# Shaping a nanobody against a bacterial PIN domain

The target was a bacterial PIN domain nuclease, a component of a toxin-antitoxin system. The site was a patch of helices and neighboring loops, and the binder was a 126-residue nanobody with three binding loops, CDR1, CDR2 and CDR3. All structures and binding effects here were computed, and only experiments could confirm them.

Target sequence: MKLLLDTHALLWWLDGDERLPEPCRELIGGEGNIVLVSAASAWEITTKARLGKLPGAVAVAADFRKCLATQDFTPLAISLDHAVRAGNLPGPHRDPFDRMLIAQSQAEGVPLISNETLFDQYGIRRVW

Starting nanobody: EVQLVESGGGLVQPGGSLRLSCAASGFNFKTIYSIHWVRRAPGKGEELVARVWTITDVTYYADSVKGRFTISADISKNTAYLQMNSLRVEDTAVYYCARARLLDAIENTIDGLDHWGQGTLVTVSS

Co-folded model of the target and the binder:
Amino acid sequence: MKLLLDTHALLWWLDGDERLPEPCRELIGGEGNIVLVSAASAWEITTKARLGKLPGAVAVAADFRKCLATQDFTPLAISLDHAVRAGNLPGPHRDPFDRMLIAQSQAEGVPLISNETLFDQYGIRRVW
Amino acid sequence: EVQLVESGGGLVQPGGSLRLSCAASGFNFKTIYSIHWVRRAPGKGEELVARVWTITDVTYYADSVKGRFTISADISKNTAYLQMNSLRVEDTAVYYCARARLLDAIENTIDGLDHWGQGTLVTVSS
């Protein structure tokens, strides 16, 4: 059971924030599940930390790899196929980080933990 | 129940050292928290002394203690520490451990601290 976290799901997990629903917490913390965190989320968090635009991002950006290791989360690299797929996604969704997460969910055949209902139009399995 | 329990205070001569501990229960340092040491000297308000983020170990120190005090957090023991060296009479205070959540913390302030310990007294006198 592999699953991919969206960037906000990662931050809410690290924060212990109740905006992350209990069923999602059980999946993310579940024995035997492999929790993937995209390089796109690392890029988004470090970018927004530099720009001052995301609460808590500075603390996470200071050592993103250690944040993942402490949680036993698996980094997911961005491949050329992921990038081509993300660029070619249909529809008006403009956020490049979100497009990458959608593309990776499609390419890797894994559910995406996200509260963003607009992602449903891309035929991925979204869990929330 | 979230609890923070300070220990390690006492009487020490100027130039001496003490190590304060803050044992946490009801929450886990594997969640990212900001752990603060705040002190209140007699007749004075609260002063942020030092702060550490769990996991990433990013620290802050007040200018009055920089170079003398070291803060740390130990995930495996669920405990934060304040090593206080080269103590001065003006360091005499009740020292409190407190926390803030990752998304609530405000840099270099005591704003956003949601749980506080009961404090431990440090007295520096000859």
């Amino acid at each position: 059971m592999k699953l991919l976290l969206d960037t906000h799901a990662l931050l809410w997990w690290l924060d212990g924030d109740e905006r992350l629903p209990e069923p999602c917490r059980e999946l993310i913390g579940g024995e035997g599940n492999i929790v993937l965190v995209s390089a796109a989320s690392a890029w988004e968090i470090t970018t927004k930390a530099r720009l001052g635009k995301l609460p808590g991002a500075v603390a996470v950006a200071a050592d993103f790899r250690k944040c993942l290791a402490t949680q036993d989360f698996t980094p997911l690299a961005i491949s050329l196929d992921h990038a081509v797929r993300a660029g070619n996604l249909p529809g008006p969704h403009r956020d490049p980080f979100d497009r990458m997460l959608i593309a990776q969910s499609q390419a890797e055949g894994v559910p995406l933990i996200s509260n963003e209902t607009l992602f449903d139009q891309y035929g991925i399995r979204r869990v929330w | 129940e979230v609890q923070l329990v300070e220990s390690g205070g006492g009487l020490v001569q100027p130039g001496g050292s003490l190590r304060l501990s803050c044992a946490a229960s009801g929450f886990n340092f594997k969640t990212i928290y900001s752990i603060h040491w705040v002190r209140r000297a007699p007749g004075k308000g609260e002063e942020l002394v030092a702060r550490v983020w769990t996991i990433t170990d990013v620290t802050y120190y007040a200018d009055s203690v920089k170079g003398r005090f070291t803060i740390s957090a130990d995930i495996s023991k669920n405990t934060a520490y304040l090593q206080m060296n080269s103590l001065r009479v003006e360091d005499t205070a009740v020292y409190y451990c407190a926390r803030a959540r990752l998304l609530d913390a405000i840099e270099n302030t005591i704003d956003g601290l949601d749980h506080w310990g009961q404090g431990t007294l440090v007295t520096v006198s000859s």

Residues are numbered sequentially along each chain, not by an antibody scheme. Each mutant made two nanobody swaps in the parent sequence, meaning the best design up to that point.

## CDR1 and CDR2 against the target's helices

The first mutant combined I32E and T56S. I32 had rested on target L14, their backbones hydrogen-bonded, while T56 had touched target D63 and bonded to the backbone of A59. Following these swaps, the target was predicted to be bound far worse than by the parent sequence. No reliable pose emerged, so the cost of putting a charge against a leucine remained a guess.

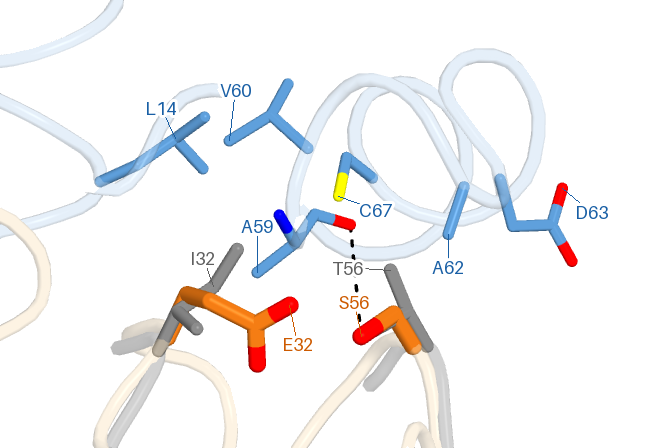
I32E and T56S near target L14, A59 and D63, with old side chains in gray, new ones in orange and target residues in blue. Throughout, dashed lines are the polar contacts of just the one model drawn; only those that persist from model to model count as bonds in the text.

Next came W53Y and T56V, replacing the tryptophan that lay against target A59 and the threonine bonded to that alanine's backbone. The prediction flagged this pair as probably tighter, and it became the parent sequence. Y53 kept the A59 contact and V56 touched both A59 and D63, although nanobody D57 lost its salt bridge to target K66. Nonpolar packing may have suited the alanine better than a hydrogen bond, but neither swap was tested alone.

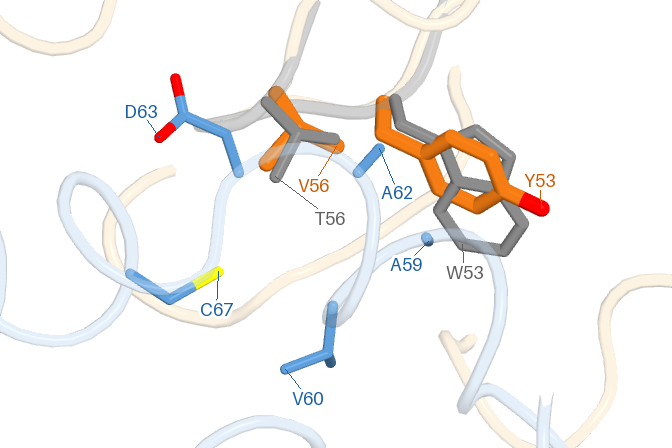
W53Y and T56V beside target A59 and D63.

## Around target D15 and T70

I32V shortened the side chain on target L14, while R101H replaced an arginine that formed a salt bridge with target D15 and bonded to the backbone of G16. Together they hurt predicted binding. V32 preserved the L14 contacts. H101 still touched D15 and bonded to its backbone, but the salt bridge and G16 bond were gone, suggesting that a shorter, mostly neutral histidine was a poor stand-in.

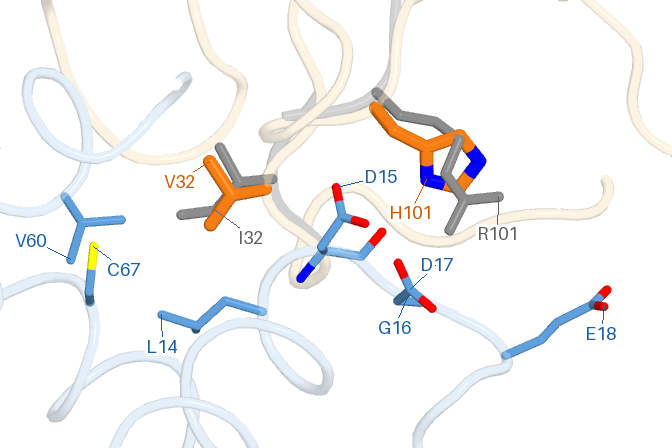
I32V and R101H with target L14, D15 and G16.

V56Y enlarged the valine on target A59 and D63, and L102M replaced a leucine nestled among target D15, G56 and V60. With these introduced, modelled binding was far looser. The nanobody could not be placed with confidence, leaving no contacts to explain the result.

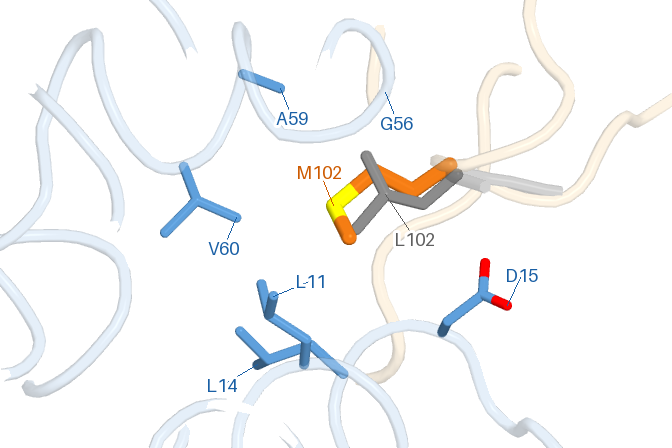
L102M among target L14, D15, G56 and V60.

I55T changed a residue that lay across target K66, C67 and T70 and made a backbone hydrogen bond to K66. Its partner, I106G, removed a side chain with no steady target contact. Versus the parent sequence, this mutant was predicted to be much the weaker binder. T55 retained only T70, and nanobody V56 left target A59, though I32 gained target C67. Lost hydrophobic packing was a plausible cause, but glycine could also have loosened CDR3.

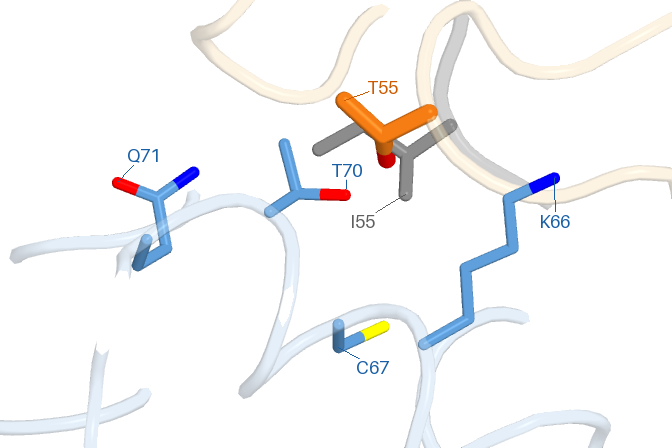
I55T beside target K66, C67 and T70.

I55V trimmed that same isoleucine, and R101Y put a ring in place of the arginine paired with target D15. After these swaps, the target was expected to be bound worse. V55 held K66 and T70 but lost C67, Y101 merely rested against D15, and nanobody V56 lost target D63. Either reduced packing or the missing charge could have been responsible.

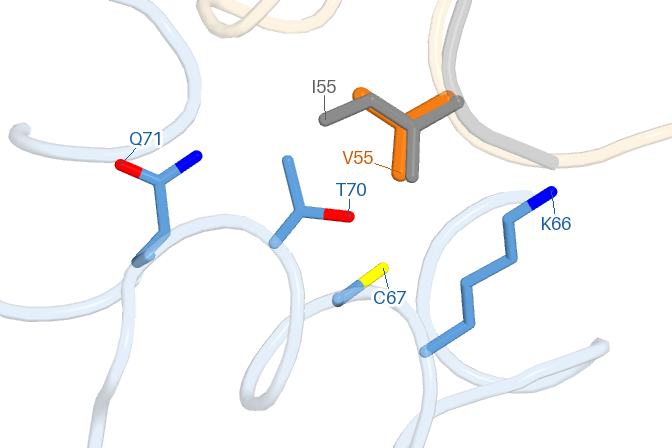
I55V beside target K66, C67 and T70.

## CDR3 and the rim of the interface

T54N and D104S altered two residues that had no steady contact with the target. This mutant was flagged as probably tighter in the model and became the new parent sequence. N54 still made no lasting contact and S104 only grazed target D15, but packing appeared elsewhere: nanobody I32 met target C67, L102 met target L14, and L103 met target L11. The loops may have settled differently, or removing an acid near D15 may have eased repulsion.

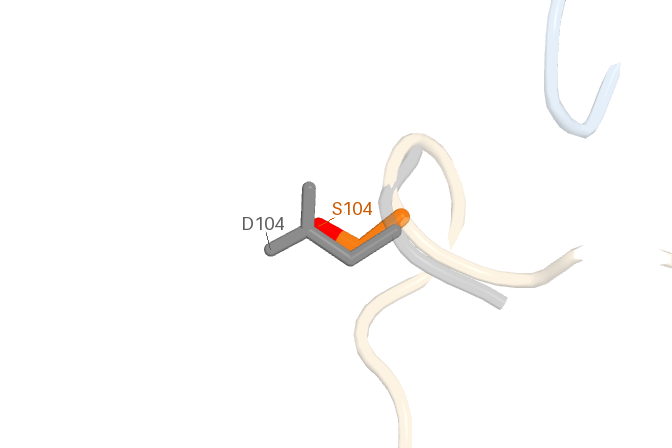
D104S on the nanobody, with no target residue near enough to be drawn.

L102H replaced the leucine now touching target L14, D15, G56 and V60, while E107D shortened a residue that brushed target V58. The pair badly hurt predicted binding. H102 kept most contacts but lost G56, and D107 made no steady contact. Nanobody T31 gained target L14, and L103 picked up G56. These small shifts hardly explained so large a drop, though a polar ring may have been costly in a leucine's niche.

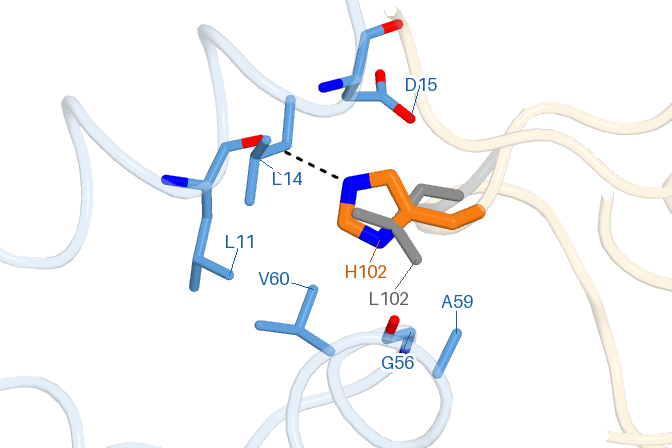
L102H among target L14, D15, G56 and V60.

K30S changed a residue whose backbone bonded to target Q71, and Y53M removed the ring lying on target A59. Introducing both gave far looser computed binding. With no dependable pose to inspect, the cause stayed unclear.

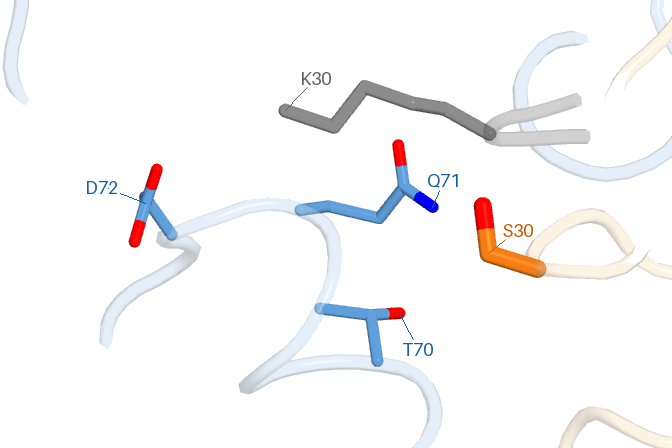
K30S near target T70, Q71 and D72, with the mutant laid onto the parent sequence's pose.

V58M lengthened the nanobody's own V58, which had skimmed target A62, and came with L102H at the leucine between target L14 and V60. Against the parent sequence, this was predicted to be a far weaker binder. M58 reached target V58, A59 and A62, and H102 bonded to the backbones of target L11, D15 and G56. However, H102 no longer packed against G56 or V60, nanobody R101 lost target G16, and L103 traded target L11 for G56. The added hydrogen bonds apparently did not repay those losses.

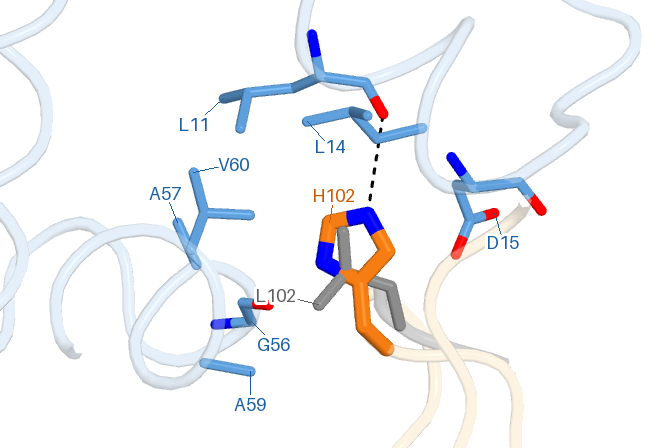
L102H with target L11, D15, G56 and V60.

## Side chains facing target T70, D15 and A59

I55A cut back the isoleucine that touched target T70 and bonded to K66, while E107R reversed a charge at the edge of target V58. Following these swaps, the target was predicted to be bound far worse. A55 kept T70 but lost the K66 bond, and R107 remained peripheral. Nanobody D57 regained its salt bridge to K66, yet V56 left target A59 and L103 left target L11. Alanine may have been too small to keep CDR2 seated.

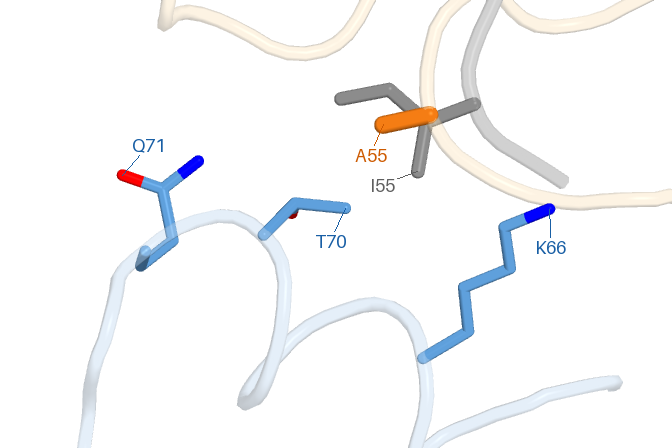
I55A beside target K66, T70 and Q71.

L102S and L103H replaced two leucines that held target D15 through their backbones and together covered target L11, L14, G56 and V60. The prediction marked this mutant as probably much looser. S102 made hydrogen bonds to D15 and G56 but lost its packing, H103 contacted only D15, and nanobody R101 lost its salt bridge. Polar contacts again seemed a poor exchange for hydrophobic bulk.

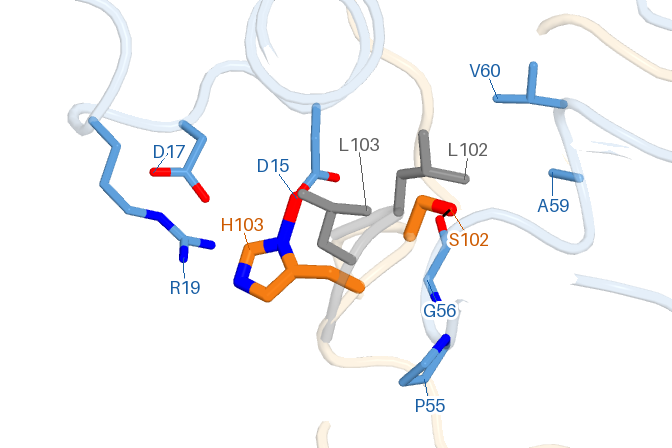
L102S and L103H near target D15, G56 and V60.

T31S trimmed a residue resting on target D15, and Y53L exchanged the ring on target A59 for a branched side chain. These swaps greatly hurt modelled binding. S31 only brushed target W13 through G16. L53 still touched A59, but nanobody V56 no longer did, and L103 lost target L11. The threonine's methyl group, the ring or both may have helped position their neighbors.

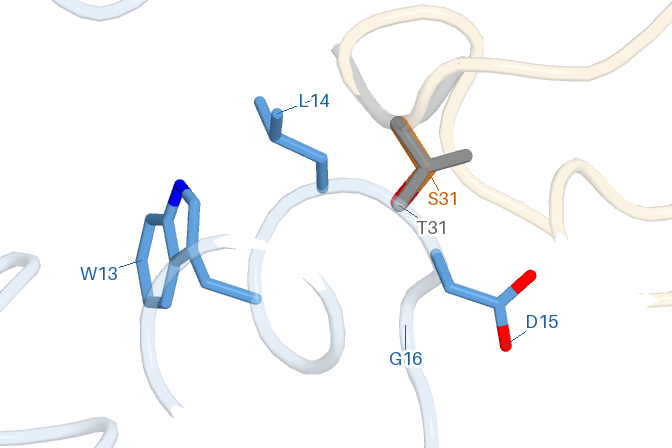
T31S beside target W13, L14, D15 and G16.

I55T and V56T placed hydroxyl groups at the positions touching target T70 and A59, respectively. With both in place, predicted binding was far looser. T55 kept T70 but lost its backbone bond to target K66, while T56 made only glancing contacts. This stretch of CDR2 appeared to favor nonpolar side chains.

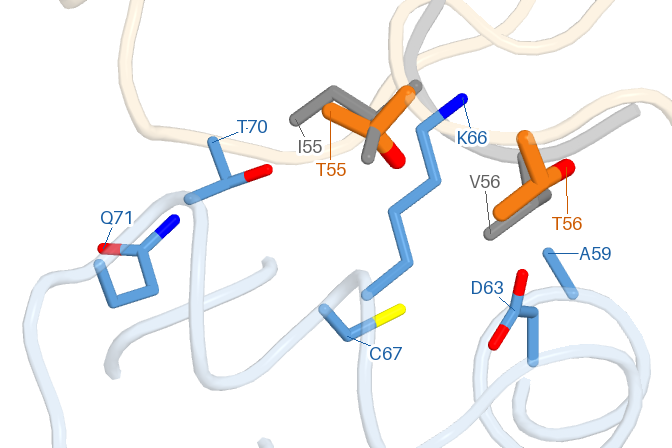
I55T and T56V with target A59, K66 and T70.

I55T was also paired with R101Y, altering the residue on target K66 and T70 along with the arginine on target D15 and G16. Versus the parent sequence, this mutant was expected to be much the weaker binder. It yielded no trustworthy pose, though earlier mutants suggested that both contact patches could have been disturbed.

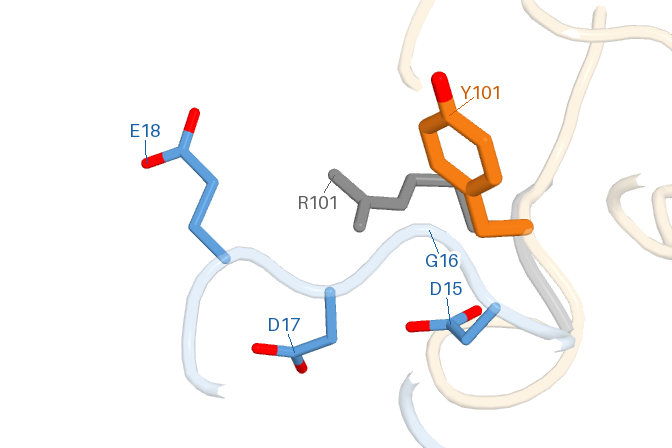
R101Y near target D15, G16, D17 and E18.

## The whole interface

The best design carried W53Y, T54N, T56V and D104S. It was predicted to bind far better than the starting nanobody, and its interface was modelled with confidence.

Final nanobody: EVQLVESGGGLVQPGGSLRLSCAASGFNFKTIYSIHWVRRAPGKGEELVARVYNIVDVTYYADSVKGRFTISADISKNTAYLQMNSLRVEDTAVYYCARARLLSAIENTIDGLDHWGQGTLVTVSS

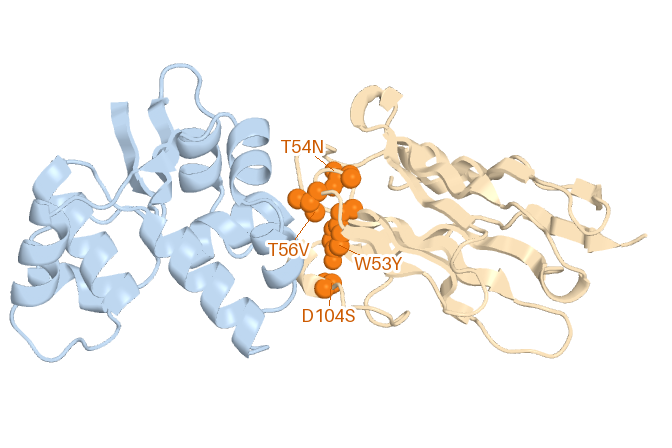
The final complex, with the target in pale blue, the nanobody in pale orange and the side chains changed from the start as orange spheres.

The predictions favored a binder that surrounded target D15 and covered the nonpolar surface nearby. In CDR3, that meant arginine at 101 for the salt bridge and leucines at 102 and 103 for packing and backbone hydrogen bonds. In CDR1, T31 rested on target D15, hydrophobic I32 covered target L14 and C67, and the backbone of K30 held target Q71. In CDR2, the preferred set was tyrosine at 53 and valine at 56 against target A59, with isoleucine at 55 by target K66 and T70.

Mutants fared worse in the predictions when they made position 55 smaller or more polar, removed the ring at 53, or replaced I32, R101 or the CDR3 leucines, even when new hydrogen bonds formed. Because swaps always came in pairs, these preferences remained inferences. The computed gains came from modest changes beside target A59 and at the rim, with the central CDR3 residues left intact.